# Mutating a minibinder against an AlpA family transcriptional regulator

The target was an AlpA family transcriptional regulator from Betaproteobacteria.

Target sequence: MNIKKASANPRQPVRVSPHGNFNFDELPDTGFMRQPKVLEVVPFSSATLWRHCKNGQFPKPVKLSERVTAWNVGLIRQWLLAQADKGEAV

Starting binder sequence: SPAAEAALRRLERMHRQTRRSLRRLLRAGERGARGEPDFGPTVRLLQWFIRVLERRIARRRAARAAAQ

The two are predicted to dock like this:
């Protein structure tokens, strides 16, 4: 019997909805986006994106491998909510 | 108030920009490009954000109407 980090068959991750019907408002968002897709979501040039990652104004990416850098979609979602709420403070 | 009007205009601008991005991605998928696996999470994120913006816009328009 081979024991792997995950099950030997297609994974059944815990992050799938426990009821079988997906509610996108309740589903944990664990996906990743590489830079071209991030730039479709935010009004940034590539230079602005990286500057904001450096200065803490935008979520930093993670390295999924030595050659693959991507952003957590859940963190992008939280950032977008913050942008939509900026006028609420006044 | 001027601040409330500016916030509403900002939300409306973000809504238009987000809808344009979604439309662009959906058109790329319709052309039979190899976009469907790469676009899924992005499309869902944009659809979700459009709903967020529409709710906030509706809230601010209702508040504006009540203040008239």
């Amino acid at each position: 019997m081979n024991i792997k980090k995950a099950s030997a068959n297609p994974r059944q991750p815990v992050r799938v909805s426990p009821h079988g019907n997906f509610n996108f408002d309740e589903l944990p968002d664990t996906g990743f986006m590489r830079q071209p897709k991030v730039l479709e979501v935010v009004p940034f040039s590539s230079a602005t994106l990286w500057r904001h990652c450096k200065n803490g104004q935008f979520p930093k990416p993670v390295k999924l491998s030595e050659r693959v850098t991507a952003w957590n979609v859940g963190l992008i979602r939280q950032w977008l909510l913050a942008q939509a709420d900026k006028g609420e403070a006044v | 108030s001027p601040a409330a009007e500016a916030a509403l205009r900002r939300l409306e601008r973000m809504h238009r920009q987000t809808r344009r991005s979604l439309r662009r991605l959906l058109r790329a998928g319709e052309r039979g490009a190899r976009g469907e696996p790469d676009f899924g999470p992005t499309v869902r994120l944009l659809q979700w954000f459009i709903r967020v913006l529409e709710r906030r816009i509706a809230r601010r328009r209702a508040a504006r109407a009540a203040a008239q």

All structures and effects on binding were computed, and none was tested by experiment.

## The second helix and the connecting loop

The first round mutated binder Trp48 to Gln, and with this change the binder was predicted to bind far more weakly than the starting design, which remained the incumbent. On the binder's second helix, Trp48 had rested against target Arg77, Leu80 and Leu81. The variant could not be placed reliably, suggesting that a small polar amide was a poor substitute for the broad indole ring.

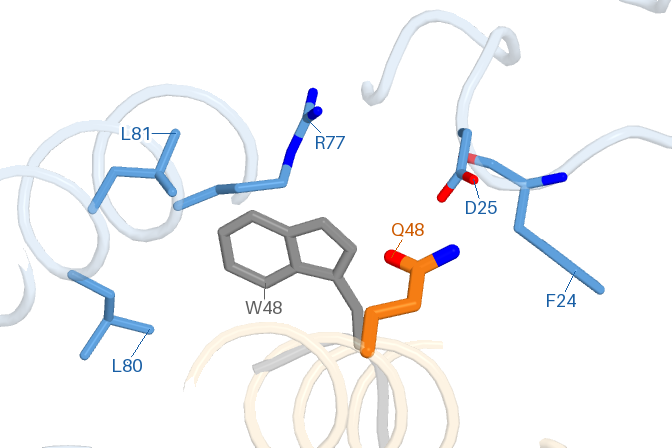
Binder Trp48 to Gln near target Arg77, Leu80 and Leu81, with the old side chain gray, the new one orange and target residues blue. Each close-up shows one of several predicted models, with close polar atoms joined by dashes; only those that persist from model to model count as bonds in the text.

In round 2, the Asp38 to Lys variant's predicted affinity rose above the incumbent's, and the mutation was carried forward. The backbone of Asp38, in the binder's loop, had formed a hydrogen bond with target Lys37, whereas the new lysine made no lasting contact. The contacts did not explain the gain.

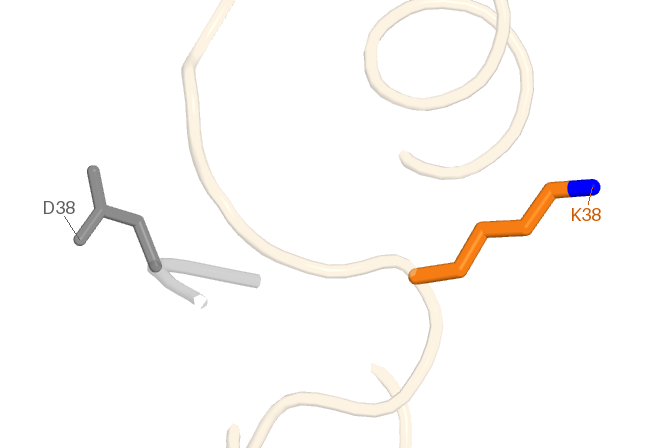
Binder Asp38 to Lys, with no target residue near enough to be drawn.

After Gln17 to Arg and Phe39 to Tyr in round 3, the binder showed about the same modelled affinity as the incumbent, and neither mutation was kept. On the first helix, Arg17 lay against target Pro43, which the glutamine had only grazed. Neither aromatic residue at binder position 39 engaged the target consistently.

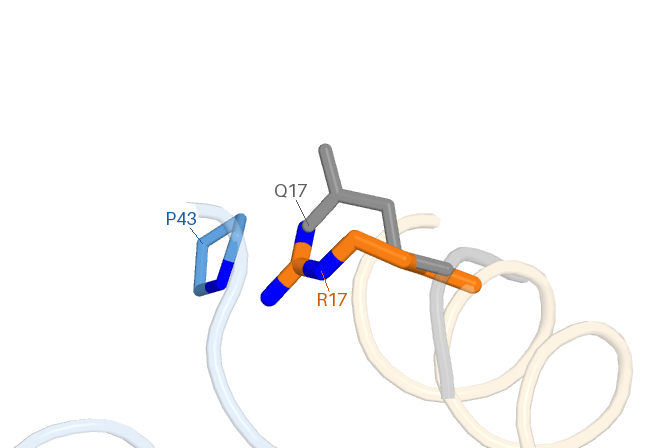
Binder Gln17 to Arg beside target Pro43.

## The hydrophobic centre and its flanks

As long as it carried round 4's mutation, Leu45 to Tyr, the binder was expected to fall far short of the incumbent. Leu45 had sat on the second helix amid target Met33, Val41, Val73, Ile76, Arg77 and Leu80. No dependable binding mode emerged with tyrosine, whose rigid ring and hydroxyl probably fitted this largely nonpolar site poorly.

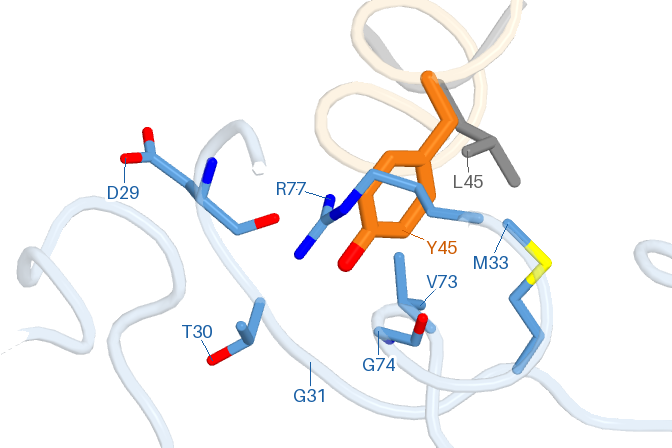
Binder Leu45 to Tyr near target Met33, Val73 and Arg77.

Round 5 combined Ala4 to Val with Phe49 to Tyr, and predicted affinity stayed about level with the incumbent, which was retained. Binder position 4 had no stable contact in either form. Tyr49 preserved the phenylalanine's packing against target Leu80 and Ala84 and added a hydrogen bond to the Leu80 backbone, which may only have repaid the cost of taking the hydroxyl out of water.

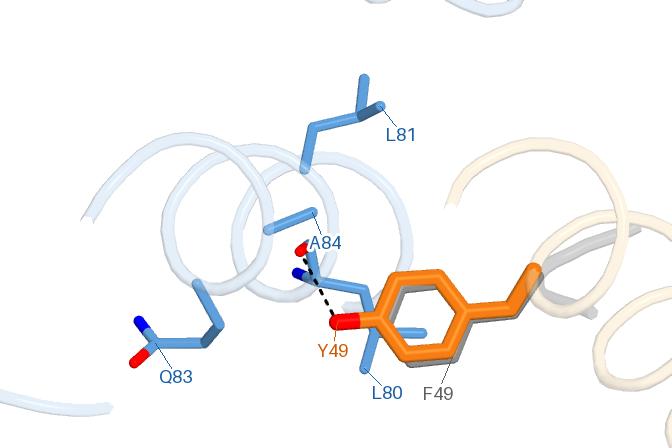
Binder Phe49 to Tyr among target Leu80, Leu81, Gln83 and Ala84.

After Arg10 to Phe and Arg44 to Ala in round 6, the binder showed a large loss in computed affinity. Arg10, on the first helix, had hydrogen-bonded to both the backbone and side chain of target Gln83 and lain against target Lys86 despite their like charges. Phe10 offered Gln83 only packing, and the binder shifted. Since binder position 44 lacked a regular partner before and after, the lost bonds were the likelier cause, although neither mutation was tested alone.

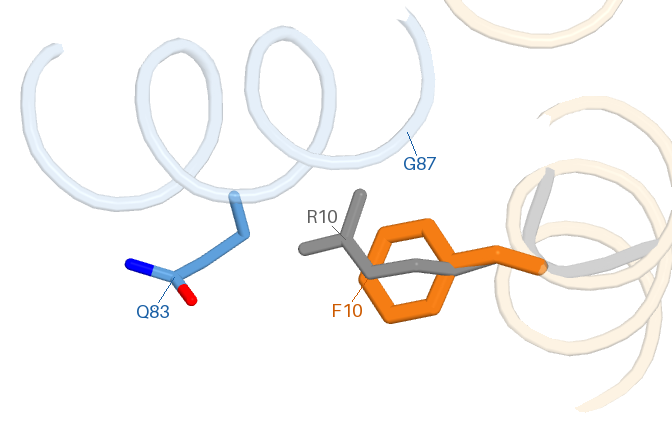
Binder Arg10 to Phe near target Gln83 and Gly87.

With Ser21 to Thr and Phe49 to Met included in round 7, the binder was predicted to underperform the incumbent by a wide margin. Binder Ser21 had hydrogen-bonded to the backbone of target Glu40, while Phe49 had covered target Leu80 and Ala84. The variant's position on the target was uncertain. Crowding by threonine's extra methyl group, loss of the flat ring, or both could have been responsible.

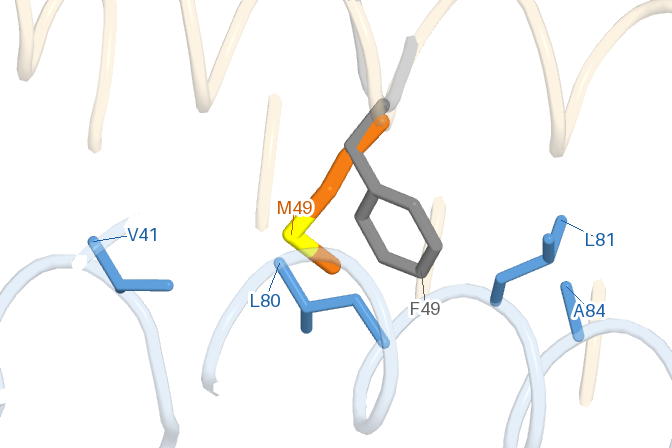
Binder Phe49 to Met near target Val41, Leu80, Leu81 and Ala84.

## The rim of the interface

In round 8, the variant with Arg44 to Phe and Leu46 to Met sank below the incumbent in predicted affinity. Phe44 reached target Phe22 and Phe24, where the arginine had held no partner, and Met46 touched target Glu40 as well as the leucine's neighbour, Val41. Elsewhere, binder Arg51 met target Phe24, but binder Arg60 lost its hydrogen bond to the backbone of target Gly87. The added packing thus gave no net benefit, for reasons the contacts left unclear.

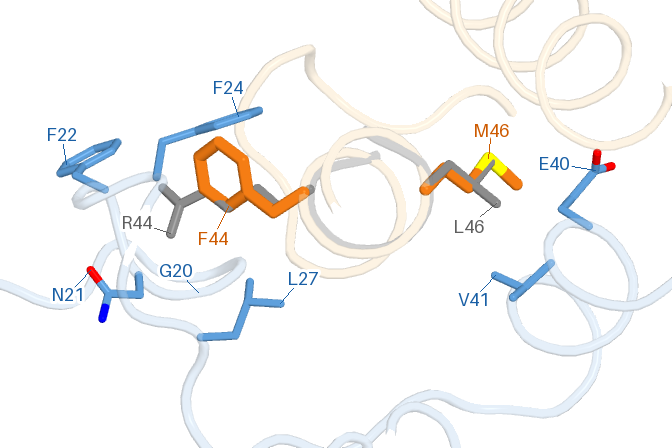
Binder Arg44 to Phe and Leu46 to Met with target Phe22, Phe24, Glu40 and Val41.

After Arg44 to His and Arg60 to Glu in round 9, modelled affinity fell relative to the incumbent. His44 merely brushed target Asp29. Glu60, late in the second helix, gave up the arginine's bond to the target's Gly87 backbone and its salt bridge with Glu88, while binder Arg10 exchanged a backbone bond to target Gln83 for one to Lys86. Placing an acid near the target's acidic tail plausibly contributed to the loss.

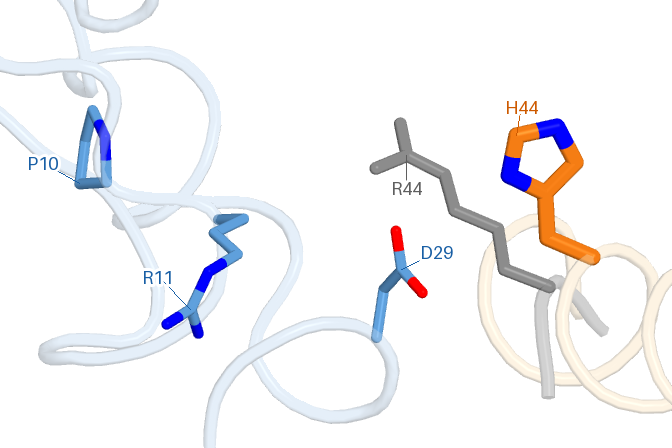
Binder Arg44 to His near target Pro10, Arg11 and Asp29.

Carrying Gln17 to Leu and Arg24 to Asn in round 10, the binder was expected to bind less well than the incumbent. Leu17 lost the faint contact with target Pro43, and the short, neutral Asn24 could not reproduce the salt bridge to target Glu40. The binder moved, and its Leu25 also left Glu40, suggesting that the bridge had helped to hold the first helix in place.

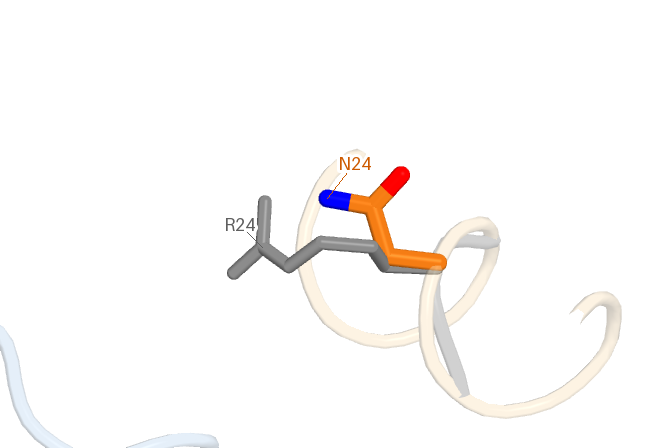
Binder Arg24 to Asn, with no target residue within drawing range.

Round 11 paired Arg10 to His with Arg44 to Gly, and predicted affinity dropped far below the incumbent's. His10 scarcely reached target Gln83, losing the arginine's hydrogen bonds, and Gly44 only skimmed target Phe22, Phe24 and Leu27. Binder Arg59 also lost a salt bridge with target Glu88. The result again suggested a role for Arg10, although glycine might also have loosened the second helix.

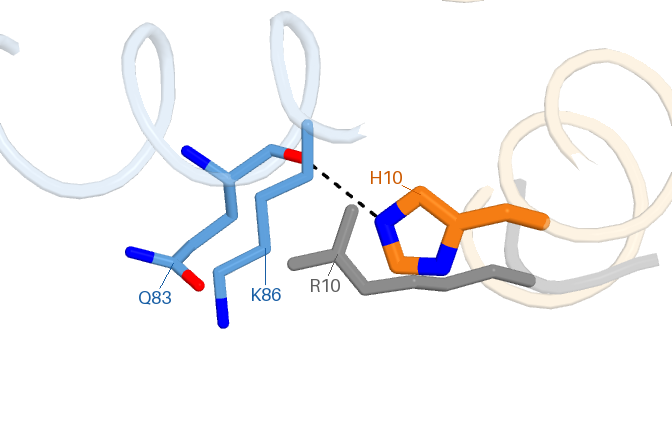
Binder Arg10 to His beside target Gln83 and Lys86.

## The aromatic residues facing target Leu80

After Trp48 to Asp in round 12, the binder showed a large predicted loss in affinity. The incumbent's tryptophan lay across target Arg77 and Leu80, and the variant yielded no trustworthy complex. Aspartate could in principle pair with an arginine, but it offered almost no nonpolar surface for the leucine.

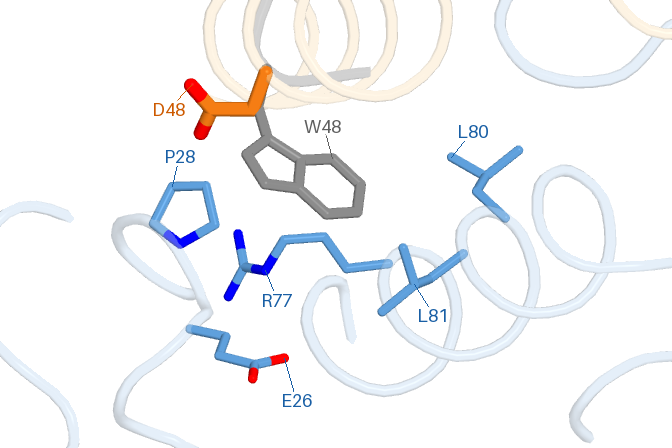
Binder Trp48 to Asp near target Glu26, Arg77, Leu80 and Leu81.

With Arg10 to Tyr and Phe49 to Trp in round 13, the binder was predicted to bind far less well than the incumbent. It adopted a different orientation, in which Tyr10 had left target Gln83 and Lys86 and only grazed Phe24 and Arg77. Trp49 kept target Leu80 but exchanged Ala84 for Phe24 and Val41. Either the missing hydrogen bonds or the bulkier ring could have driven the rearrangement.

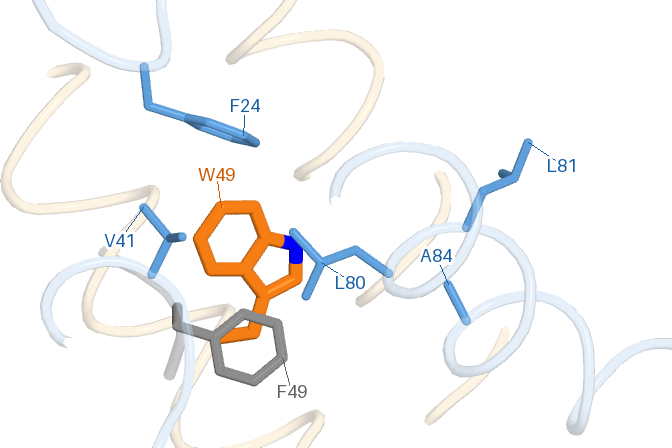
Binder Phe49 to Trp among target Phe24, Val41, Leu80 and Ala84.

In round 14, the Trp48 to Glu variant's computed affinity sank far below the incumbent's. The indole's packing against target Arg77 and Leu80 again gave way to an uncertain placement. Because neutral glutamine had fared like both acids, loss of the large hydrophobic ring seemed a better explanation than charge.

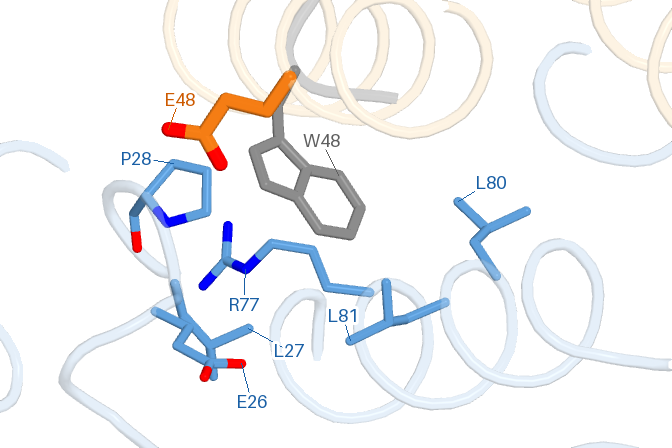
Binder Trp48 to Glu near target Leu27, Arg77, Leu80 and Leu81.

## Along the two helices

After Ala7 to Val and Gln17 to Arg in round 15, the binder gained predicted affinity and became the incumbent. Ala7 had hardly reached target Gly87, whereas the larger valine settled against both Gly87 and Val90. Arg17 lay against target Pro43 and hydrogen-bonded to the backbone of Val42. The same arginine had brought no evident gain in round 3, which hinted at a role for Val7, but it had then lacked this bond and accompanied another mutation, so the credit could not be divided.

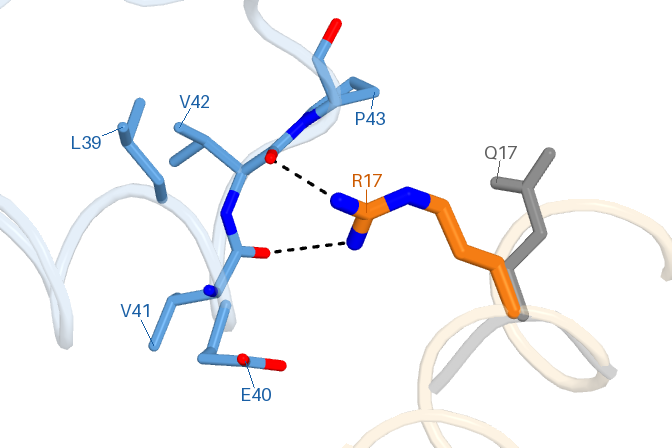
Binder Gln17 to Arg beside target Val41, Val42 and Pro43.

As long as Arg55 to Leu and Arg56 to Met were included, in round 16, the binder was expected to trail the new incumbent badly. On the second helix, Arg55 had no regular partner, but Arg56 had formed a salt bridge with target Asp85. The variant could not be positioned with confidence, possibly because methionine, though long, lacked the charge for that pairing.

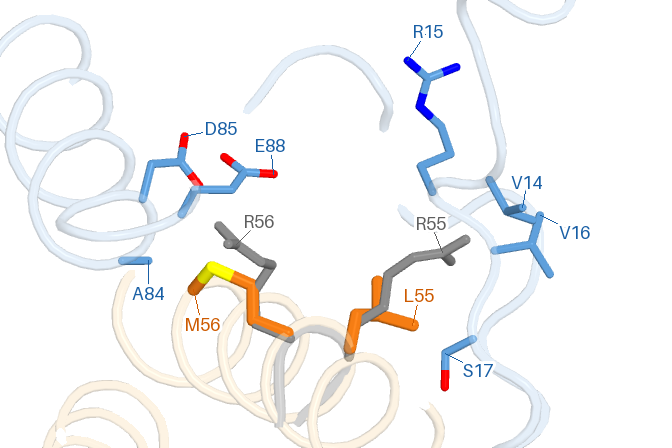
Binder Arg55 to Leu and Arg56 to Met near target Ala84, Asp85 and Glu88.

## The surface around target Met33

In round 17, the variant with Leu45 to Val and Leu46 to Lys fell far below the incumbent in predicted affinity. Leu45 had contacted target Met33, Val41, Arg77 and Leu80, and Leu46 had shared Val41. No reliable arrangement was found for the variant. Valine may have underfilled the site, and lysine may have pressed a charge against a nonpolar surface.

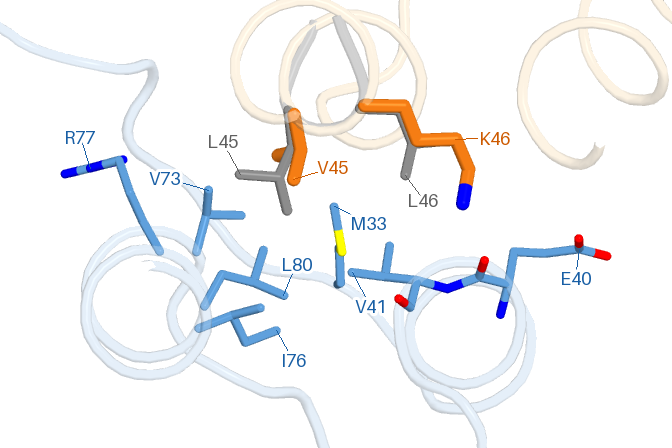
Binder Leu45 to Val and Leu46 to Lys near target Met33, Val41, Arg77 and Leu80.

After Lys38 to Asp and Pro41 to Ile in round 18, the binder showed a gain in modelled affinity, and both mutations were kept. The restored Asp38 nestled against target Met33 and Lys37, forming a salt bridge with the latter and a hydrogen bond to the Arg34 backbone. Ile41 engaged target Pro28, Gly31 and Val73, where proline had only brushed Met33. Binder Leu45 also reached target Leu27 and binder Arg51 paired with target Asp25, although binder Leu25 left target Glu40. Since lysine had been favoured alongside Pro41, isoleucine may have supplied the gain or reseated the loop to suit aspartate, but it was never tested alone.

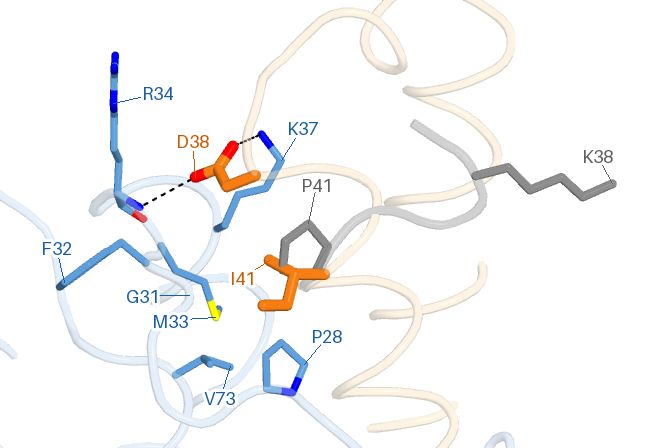
Binder Lys38 to Asp and Pro41 to Ile with target Pro28, Gly31, Met33, Arg34, Lys37 and Val73.

## The interface as a whole

The round 18 design was the best overall and was predicted to bind far better than the start. It carried Ala7 to Val, Gln17 to Arg and Pro41 to Ile, with position 38 returned to its original aspartate.

Final binder sequence: SPAAEAVLRRLERMHRRTRRSLRRLLRAGERGARGEPDFGITVRLLQWFIRVLERRIARRRAARAAAQ

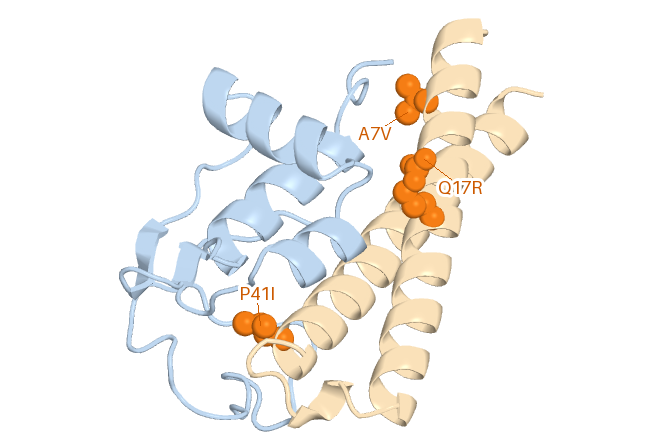
The final complex, with the target pale blue, the binder pale orange and side chains that differ from the start as orange spheres.

The predictions favoured a hydrophobic centre of binder Leu45, Leu46, Trp48 and Phe49, facing the target surface around Met33, Val41, Arg77 and Leu80. The evidence was firmest for Leu45 and Trp48, which were mutated singly, while position 49 also accepted tyrosine. Branched nonpolar residues at binder positions 7 and 41 extended the packing, each as part of a favourable pair.

Around this centre, the models favoured arginines at binder positions 10, 24, 56 and 60, facing target Gln83, Glu40, Asp85 and Glu88 respectively, although this rested on paired mutations. Binder Arg17, Ser21 and Asp38 were able to bond to the target's backbone, with the preference at position 38 apparently depending on context.

The predictions argued against polar replacements for Trp48 and tyrosine at position 45 and, less directly, against shortening Leu45, placing a charge at position 46 or removing those four arginines. Added contacts appeared most useful when the hydrophobic centre and its polar anchors stayed intact.